Mutating a minibinder against a DUF6036 domain-containing protein from Bacteroidia

Target sequence: MLLSFPERVKEFLKNASRNKVRMILVGGGAVNFYGYQRHSADIDFWVDSSGDNFENLLRTLKDMGFSIEQLPEKVKTGEQNISIKISPVFELELITKFDPGRSFEEAYVESQEVDKNGMKYRVLNFDDLIRSKITSERAKDKLDIQELQRIRQNRKKEN

Starting binder: MREFYRKGDYVFVYTDEEELSEEDLIEIVEEYLEQEGIEPDSEEALKIPFPIFNNNGDPLELLIVVRNKDGGYDFIIFSGVDESLFQ

The two are predicted to dock like this:
Amino acid sequence: MLLSFPERVKEFLKNASRNKVRMILVGGGAVNFYGYQRHSADIDFWVDSSGDNFENLLRTLKDMGFSIEQLPEKVKTGEQNISIKISPVFELELITKFDPGRSFEEAYVESQEVDKNGMKYRVLNFDDLIRSKITSERAKDKLDIQELQRIRQNRKKEN
Amino acid sequence: MREFYRKGDYVFVYTDEEELSEEDLIEIVEEYLEQEGIEPDSEEALKIPFPIFNNNGDPLELLIVVRNKDGGYDFIIFSGVDESLFQ
């Protein structure tokens, strides 16, 4: 399933790929990737906060024209659990704290890789996506689980 | 009512809102530009972070602004940022 991204997200993905940023599509975008087409206000990426990755993310934002040099040091080092929203319509959210029951590295290695039309990104794998929603009390998350399981079951029957 | 205080490398903003919509952020930027006499279409981008607080002093957002190619604004909005980081 190929996602259609807003132009600003496409620009971000291209710059992030060039700077070797490690991140995983989660939330509603991942739900859409697996075939449950429902409205999602934001495109959410889980960003690795370890090593040089956060520095690579900040360089990506600088390449896109954002002035990051005056940020407080603890923000620049990624030591805070932060959410970063980009675009006037909040179409892109980057989060450093996310818990699908696995570490970032474990989830990243098993994530789905997409490489098409100059865009490279990774999508949280199906089981991790379910797990990230299983403890939620929100009706939206429960419906996501139900629809994703239905889609997977139908695809197995068609094989 | 919003109040702006330039302090070091930041423009501190105090507002009576408790949550900020995208329209609120646009208004904050435009109010600052008007107060400072900065042309709306100037190439001099807003390169100064805007730490935004409610009137009780609670941090709301840290805002970074740049003009986009269409004459509007692109924002980076940091949430979860500790107030002590701006001291």

Every structure and binding effect described here comes from computation, and none from experiment.

Step 1. Q: The starting binder is our first reference. Its Phe75 pairs backbones with target Ser87 and touches Pro88, while its Leu85 rests against target Pro72, Lys74 and Gln80. What is your best estimate of how F75Y with L85K affects binding? A: It weakens binding, by this estimate. No reliable complex emerges. Both mutations add polarity, and a lysine beside target Lys74 may be repelled.

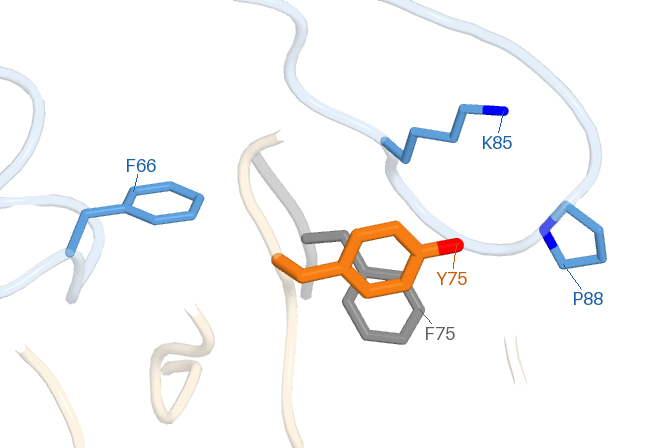
F75Y near target Phe66, Lys85 and Pro88, with the old side chain gray, the new one orange and target residues blue. Only one of the repeated predictions is pictured each time, with dashes for its possible hydrogen bonds; the text goes by what most predictions agree on, which may be fewer bonds.

Step 2. Q: Binder Glu22 touches target Pro88 and Phe90 and hydrogen-bonds to the Val89 backbone. Binder Ile77 pairs backbones with target Lys85 and touches it and Phe90. Should I worry about E22I with I77V? A: No, predicted binding barely changes, and the reference stays. Both new side chains touch only Phe90, but the backbone bond survives, suggesting the lost contacts matter little.

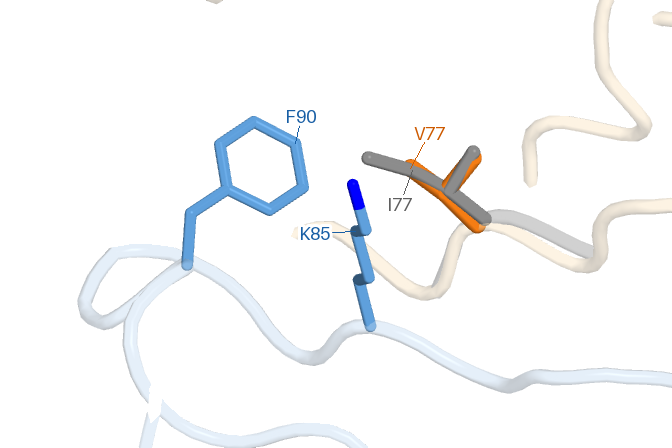
I77V beside target Lys85 and Phe90.

Step 3. Q: Binder Tyr73 grazes target Pro88, and binder Ile76 sits against target Leu61 and Phe66. Is the Y73D, I76F variant a stronger binder than the reference? A: No, it is predicted to be far weaker, with no dependable placement. The ring may crowd isoleucine's hydrophobic site, though the new charge could also contribute.

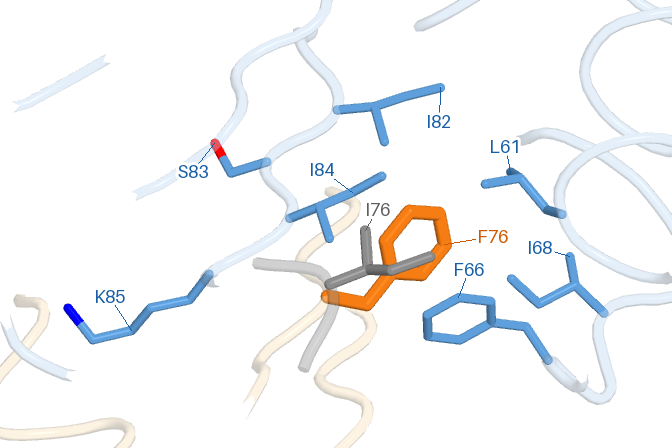
I76F among target residues including Leu61, Phe66 and Ile84.

Step 4. Q: Binder Ile76 contacts target Leu61 and Phe66, and binder Leu85 contacts target Pro72, Lys74 and Gln80. True or false: the I76P, L85A variant binds less tightly than the reference. A: True, it is predicted to bind far less tightly. No credible complex forms. Proline probably distorts the strand that pairs with the target, while alanine gives up hydrophobic surface.

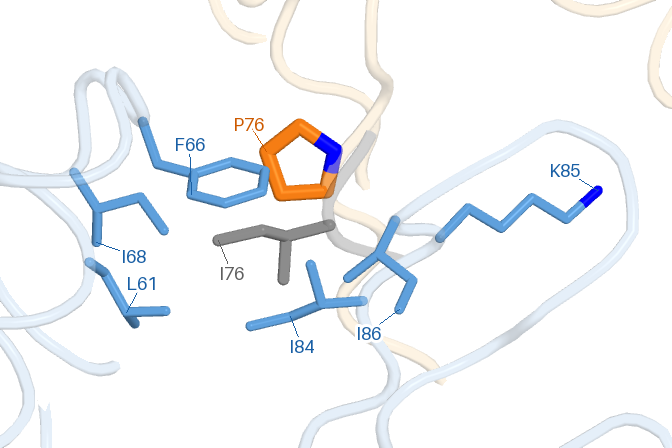
I76P near target Leu61, Phe66 and Ile84.

Step 5. Q: Binder Ser79 pairs backbones with target Ser83, along the strand from Ile76 and its contacts with target Leu61 and Phe66. Does I76Y with S79A damage the interface? A: Yes, predicted binding suffers badly, and the placement is uncertain. Alanine can still make backbone bonds, so the bulky tyrosine is the likelier cause.

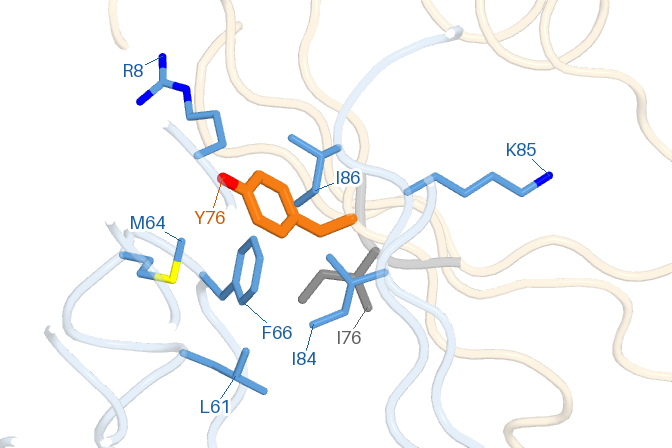
I76Y near target Leu61, Met64 and Phe66.

Step 6. Q: Binder Asp74 forms a salt bridge with target Arg8 and touches Phe66, which binder Ile76 also contacts. How would you estimate the effect of D74E with I76Y? A: Binding weakens greatly, by this estimate, with no trustworthy complex. Glutamate keeps the charge, so suspicion falls on the tyrosine shared with step 5.

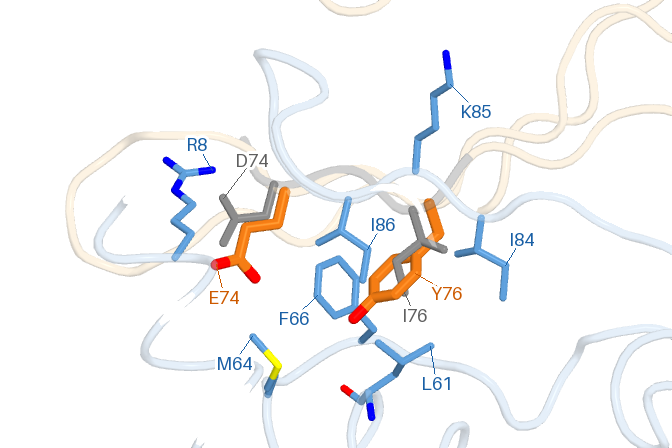
I76Y and D74E, with the variant laid onto the earlier design's pose, near target Arg8, Leu61 and Phe66.

Step 7. Q: Binder Ile64 touches target Leu71, and binder Val66 lies against target Gly65 and Phe66. Might I64K with V66E wreck binding? A: Yes, binding is predicted to worsen sharply. The model finds no convincing arrangement, plausibly because burying charges against this nonpolar surface is costly.

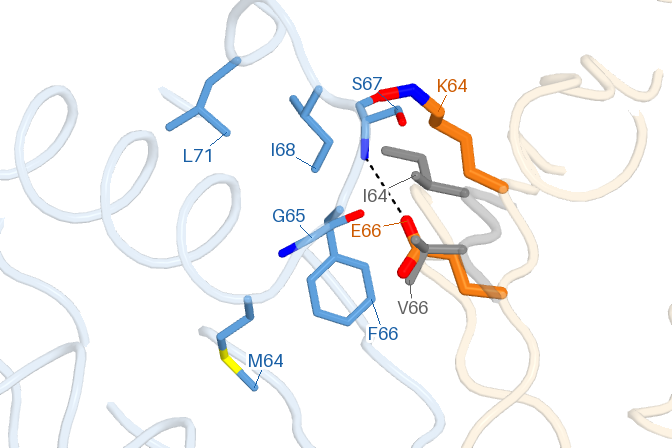
V66E and I64K near target Gly65, Phe66 and Leu71.

Step 8. Q: Binder Glu22 meets target Pro88, Val89 and Phe90, and binder Asn68 brushes target Arg8. Does the E22Y, N68W variant bind more strongly than the reference? A: No, it is predicted to be weaker. Tyr22 touches target Lys85 and Pro88, Trp68 leans on Arg8, and binder Phe78 gains target Pro72. However, binder Asp9 and Tyr10 lose target Gln70, and Tyr10 loses Pro72, which may outweigh the gains.

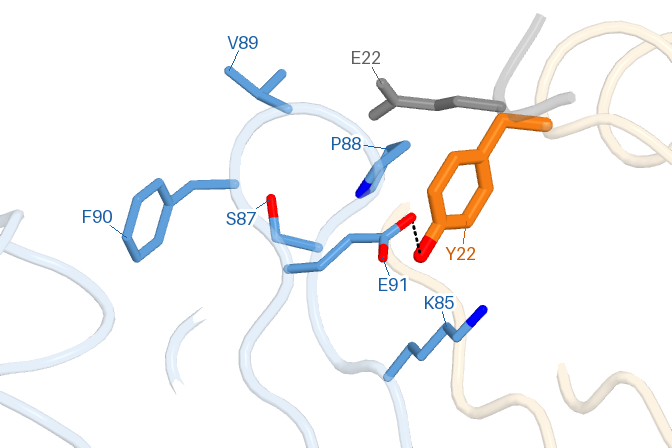
E22Y near target Lys85, Pro88 and Phe90.

Step 9. Q: Binder Asp74 meets target Arg8 and Phe66, and binder Leu85 meets target Pro72, Lys74 and Gln80. True or false: the D74E, L85Y variant binds less tightly than the reference. A: False; it is predicted to bind more tightly and becomes the reference. Glu74 keeps the salt bridge and Phe66 contact while adding packing against Arg8 and target Ile86, probably through its extra length. Tyr85 covers target Pro72, Lys74 and Val75. Either mutation could account for the gain.

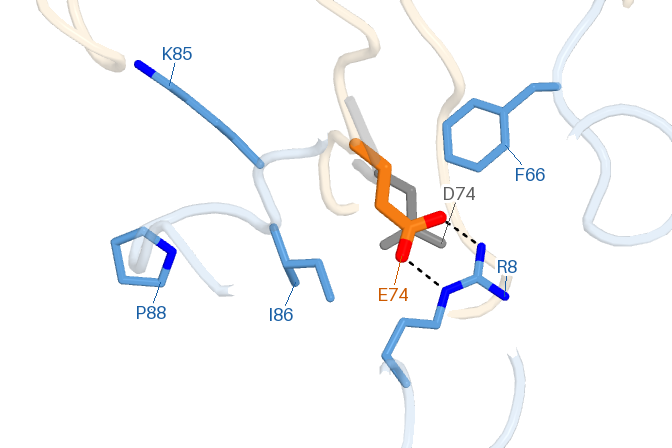
D74E near target Arg8, Phe66 and Ile86.

Step 10. Q: Binder Ile64 touches target Leu71, and binder Ser79 now only skims target Gln80 and Asn81. Does I64P with S79R harm the interface? A: No, predicted binding benefits, and this becomes the reference. The binder shifts: Pro64 nestles against target Phe66 and Ile68, Arg79 makes a backbone hydrogen bond to Gln80, and binder Pro49 meets target Ser67. Proline may suit this loop by stiffening it while staying nonpolar. The gain comes despite binder Glu22 approaching the like-charged target Glu91.

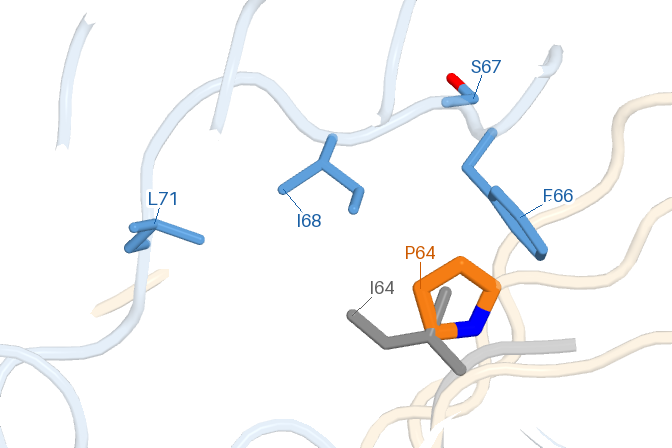
I64P near target Phe66, Ile68 and Leu71.

Step 11. Q: Binder Glu74 bridges to target Arg8 and touches Phe66 and Ile86. Binder Tyr85 now lies on target Gln70 and Pro72, hydrogen-bonding to the Gln70 backbone. What is your estimate for E74I with Y85W? A: Binding weakens greatly, by this estimate. The binder moves, Ile74 retains only Phe66, and Trp85 meets target Lys74, Val75 and Gln80. Binder Tyr10 regains its bond to Gln70, but binder Glu22 loses a salt bridge with target Lys85. Losing that and the Arg8 bridge plausibly explains the drop.

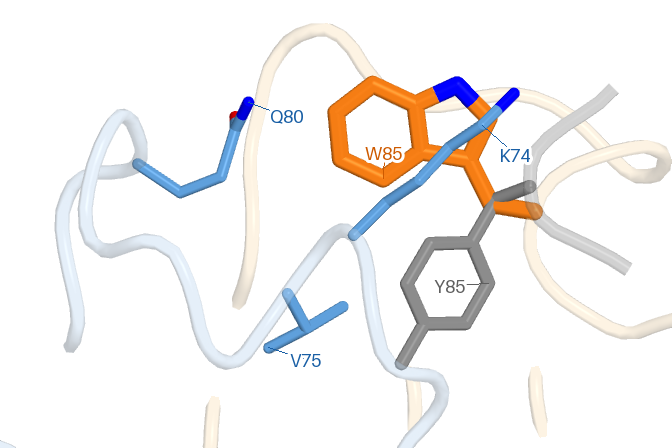
Y85W, with the old binder laid onto the new pose, near target Lys74, Val75 and Gln80.

Step 12. Q: Binder Glu74 holds target Arg8, and binder Tyr85 holds target Gln70 and Pro72. Should E74N with Y85Q worry me? A: Yes, binding is predicted to worsen greatly, leaving no reliable complex. Amides can hydrogen-bond, but they probably replace neither the charge nor the ring.

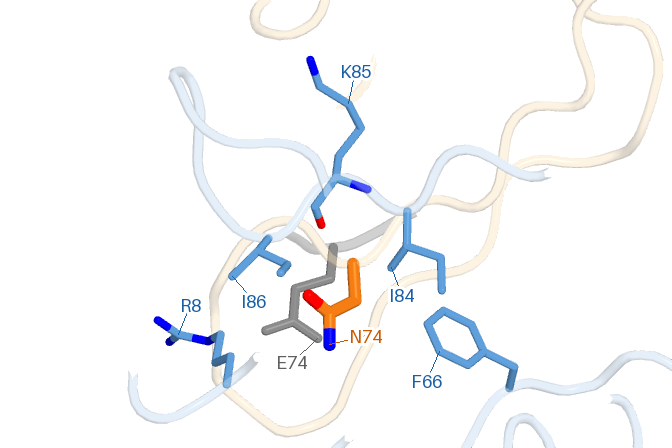
E74N near target Arg8, Phe66 and Ile86.

Step 13. Q: Next to binder Glu74 and its bridge to target Arg8, binder Phe75 now touches target Lys85 and pairs with its backbone. Is the E74Y, F75Y variant stronger than the reference? A: No, it is predicted to be far weaker and cannot be placed with confidence. The missing charge is again a suspect, although F75Y also featured in the loss at step 1.

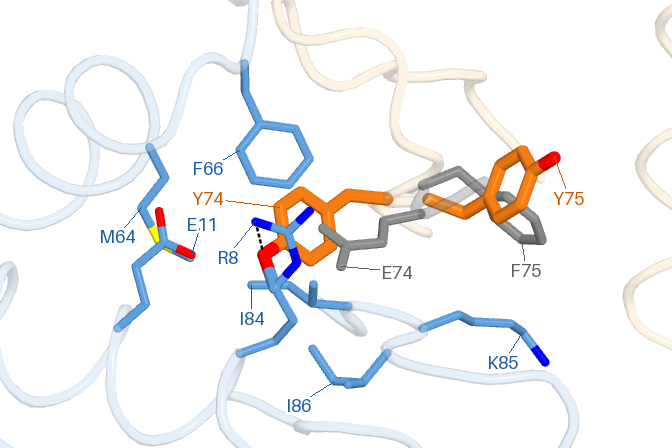
E74Y and F75Y near target Arg8, Phe66 and Lys85.

Step 14. Q: Binder Pro64 touches target Phe66 and Ile68, and binder Ile76 fits against target Leu61, Phe66 and Ile84. True or false: the P64Y, I76N variant binds less tightly than the reference. A: True, far less tightly in the model, which finds no clear placement. Asparagine likely suits this hydrophobic site poorly, and tyrosine may crowd the loop.

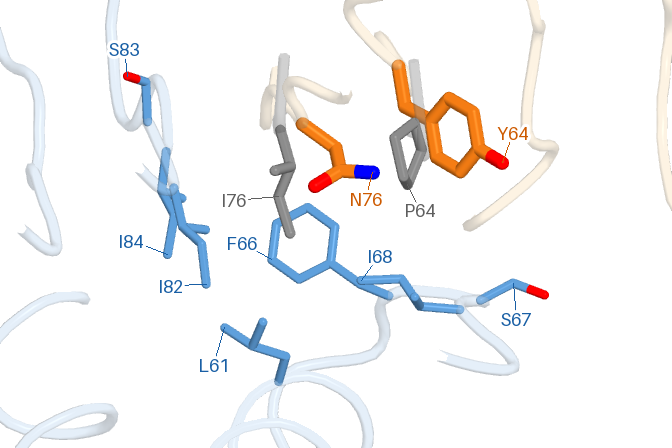
I76N and P64Y, with the variant laid onto the earlier design's pose, near target Leu61, Phe66, Ile68 and Ile84.

Step 15. Q: Binder loop residues Asp9 and Ile48 make no lasting contact with the target in the reference. Does D9N with I48F damage the interface? A: No, predicted binding benefits, making this the reference. Asn9 grazes target Glu69 and Phe48 grazes target Ser67. Binder Lys47 regains a backbone hydrogen bond to Ser67, and binder Glu22 no longer sits close to target Glu91. The benefit may be indirect, since the new side chains touch so little.

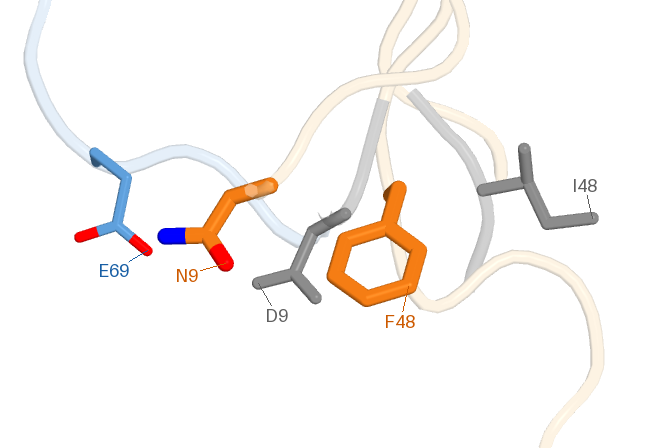
D9N and I48F, shown with target Glu69.

Step 16. Q: Neither binder Tyr14 nor Gly72 consistently touches the target. What would you estimate Y14F with G72E does to binding? A: It preserves binding, by this estimate, and the reference stays. Phe14 remains off the interface and Glu72 only brushes target Ser87, so little seems to change.

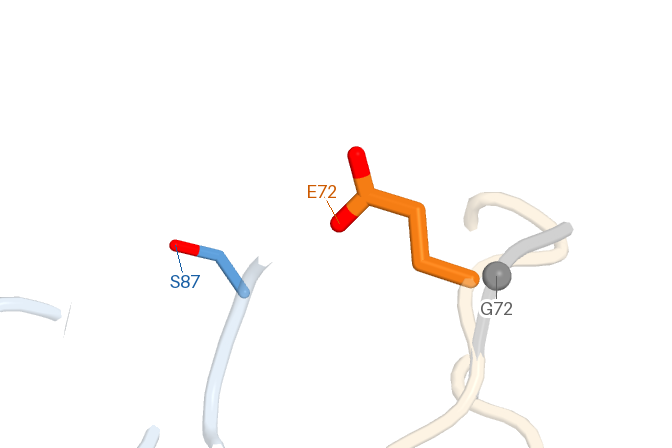
G72E beside target Ser87.

The best design comes from step 15 and carries D9N, I48F, I64P, D74E, S79R and L85Y. Its interface is modelled with confidence, and it is predicted to bind far better than the starting binder.

Final binder: MREFYRKGNYVFVYTDEEELSEEDLIEIVEEYLEQEGIEPDSEEALKFPFPIFNNNGDPLELLPVVRNKDGGYEFIIFRGVDESYFQ

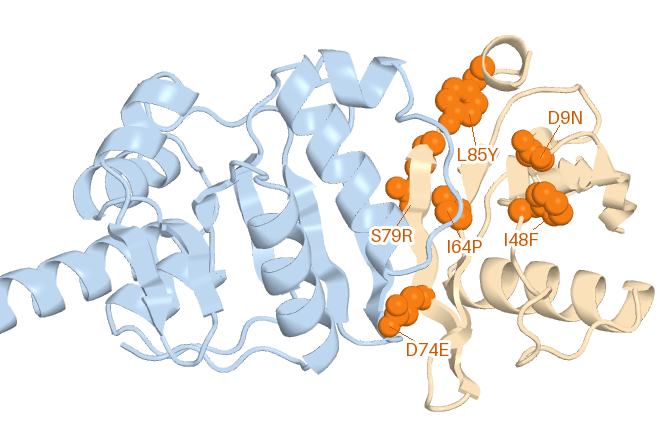
The final complex, with the target pale blue, the binder pale orange and side chains that differ from the start as orange spheres.

The predictions favor a binder strand that pairs with the target's, through backbone bonds from binder Phe75 to target Lys85 and binder Ile77 to target Ser83. Along that strand, they favor an acid at 74 for target Arg8, isoleucine at 76 against target Leu61, Phe66 and Ile84, and arginine at 79 beside target Gln80. Binder Phe78, never mutated, covers target Ile68, Pro72, Val75 and Ile82. Around the strand, the model prefers compact nonpolar residues at 64 and 66 over target Phe66, and tyrosine at 85 against target Gln70 and Pro72. At the edge, binder Asn9 and Phe48 together help, and binder Glu22 bridges to target Lys85.

The predictions argue against aromatic, polar or proline replacements at binder position 76, losing the acid at 74, and placing charges at 64 and 66. Because every step changes a pair of residues, these single-position preferences remain inferences.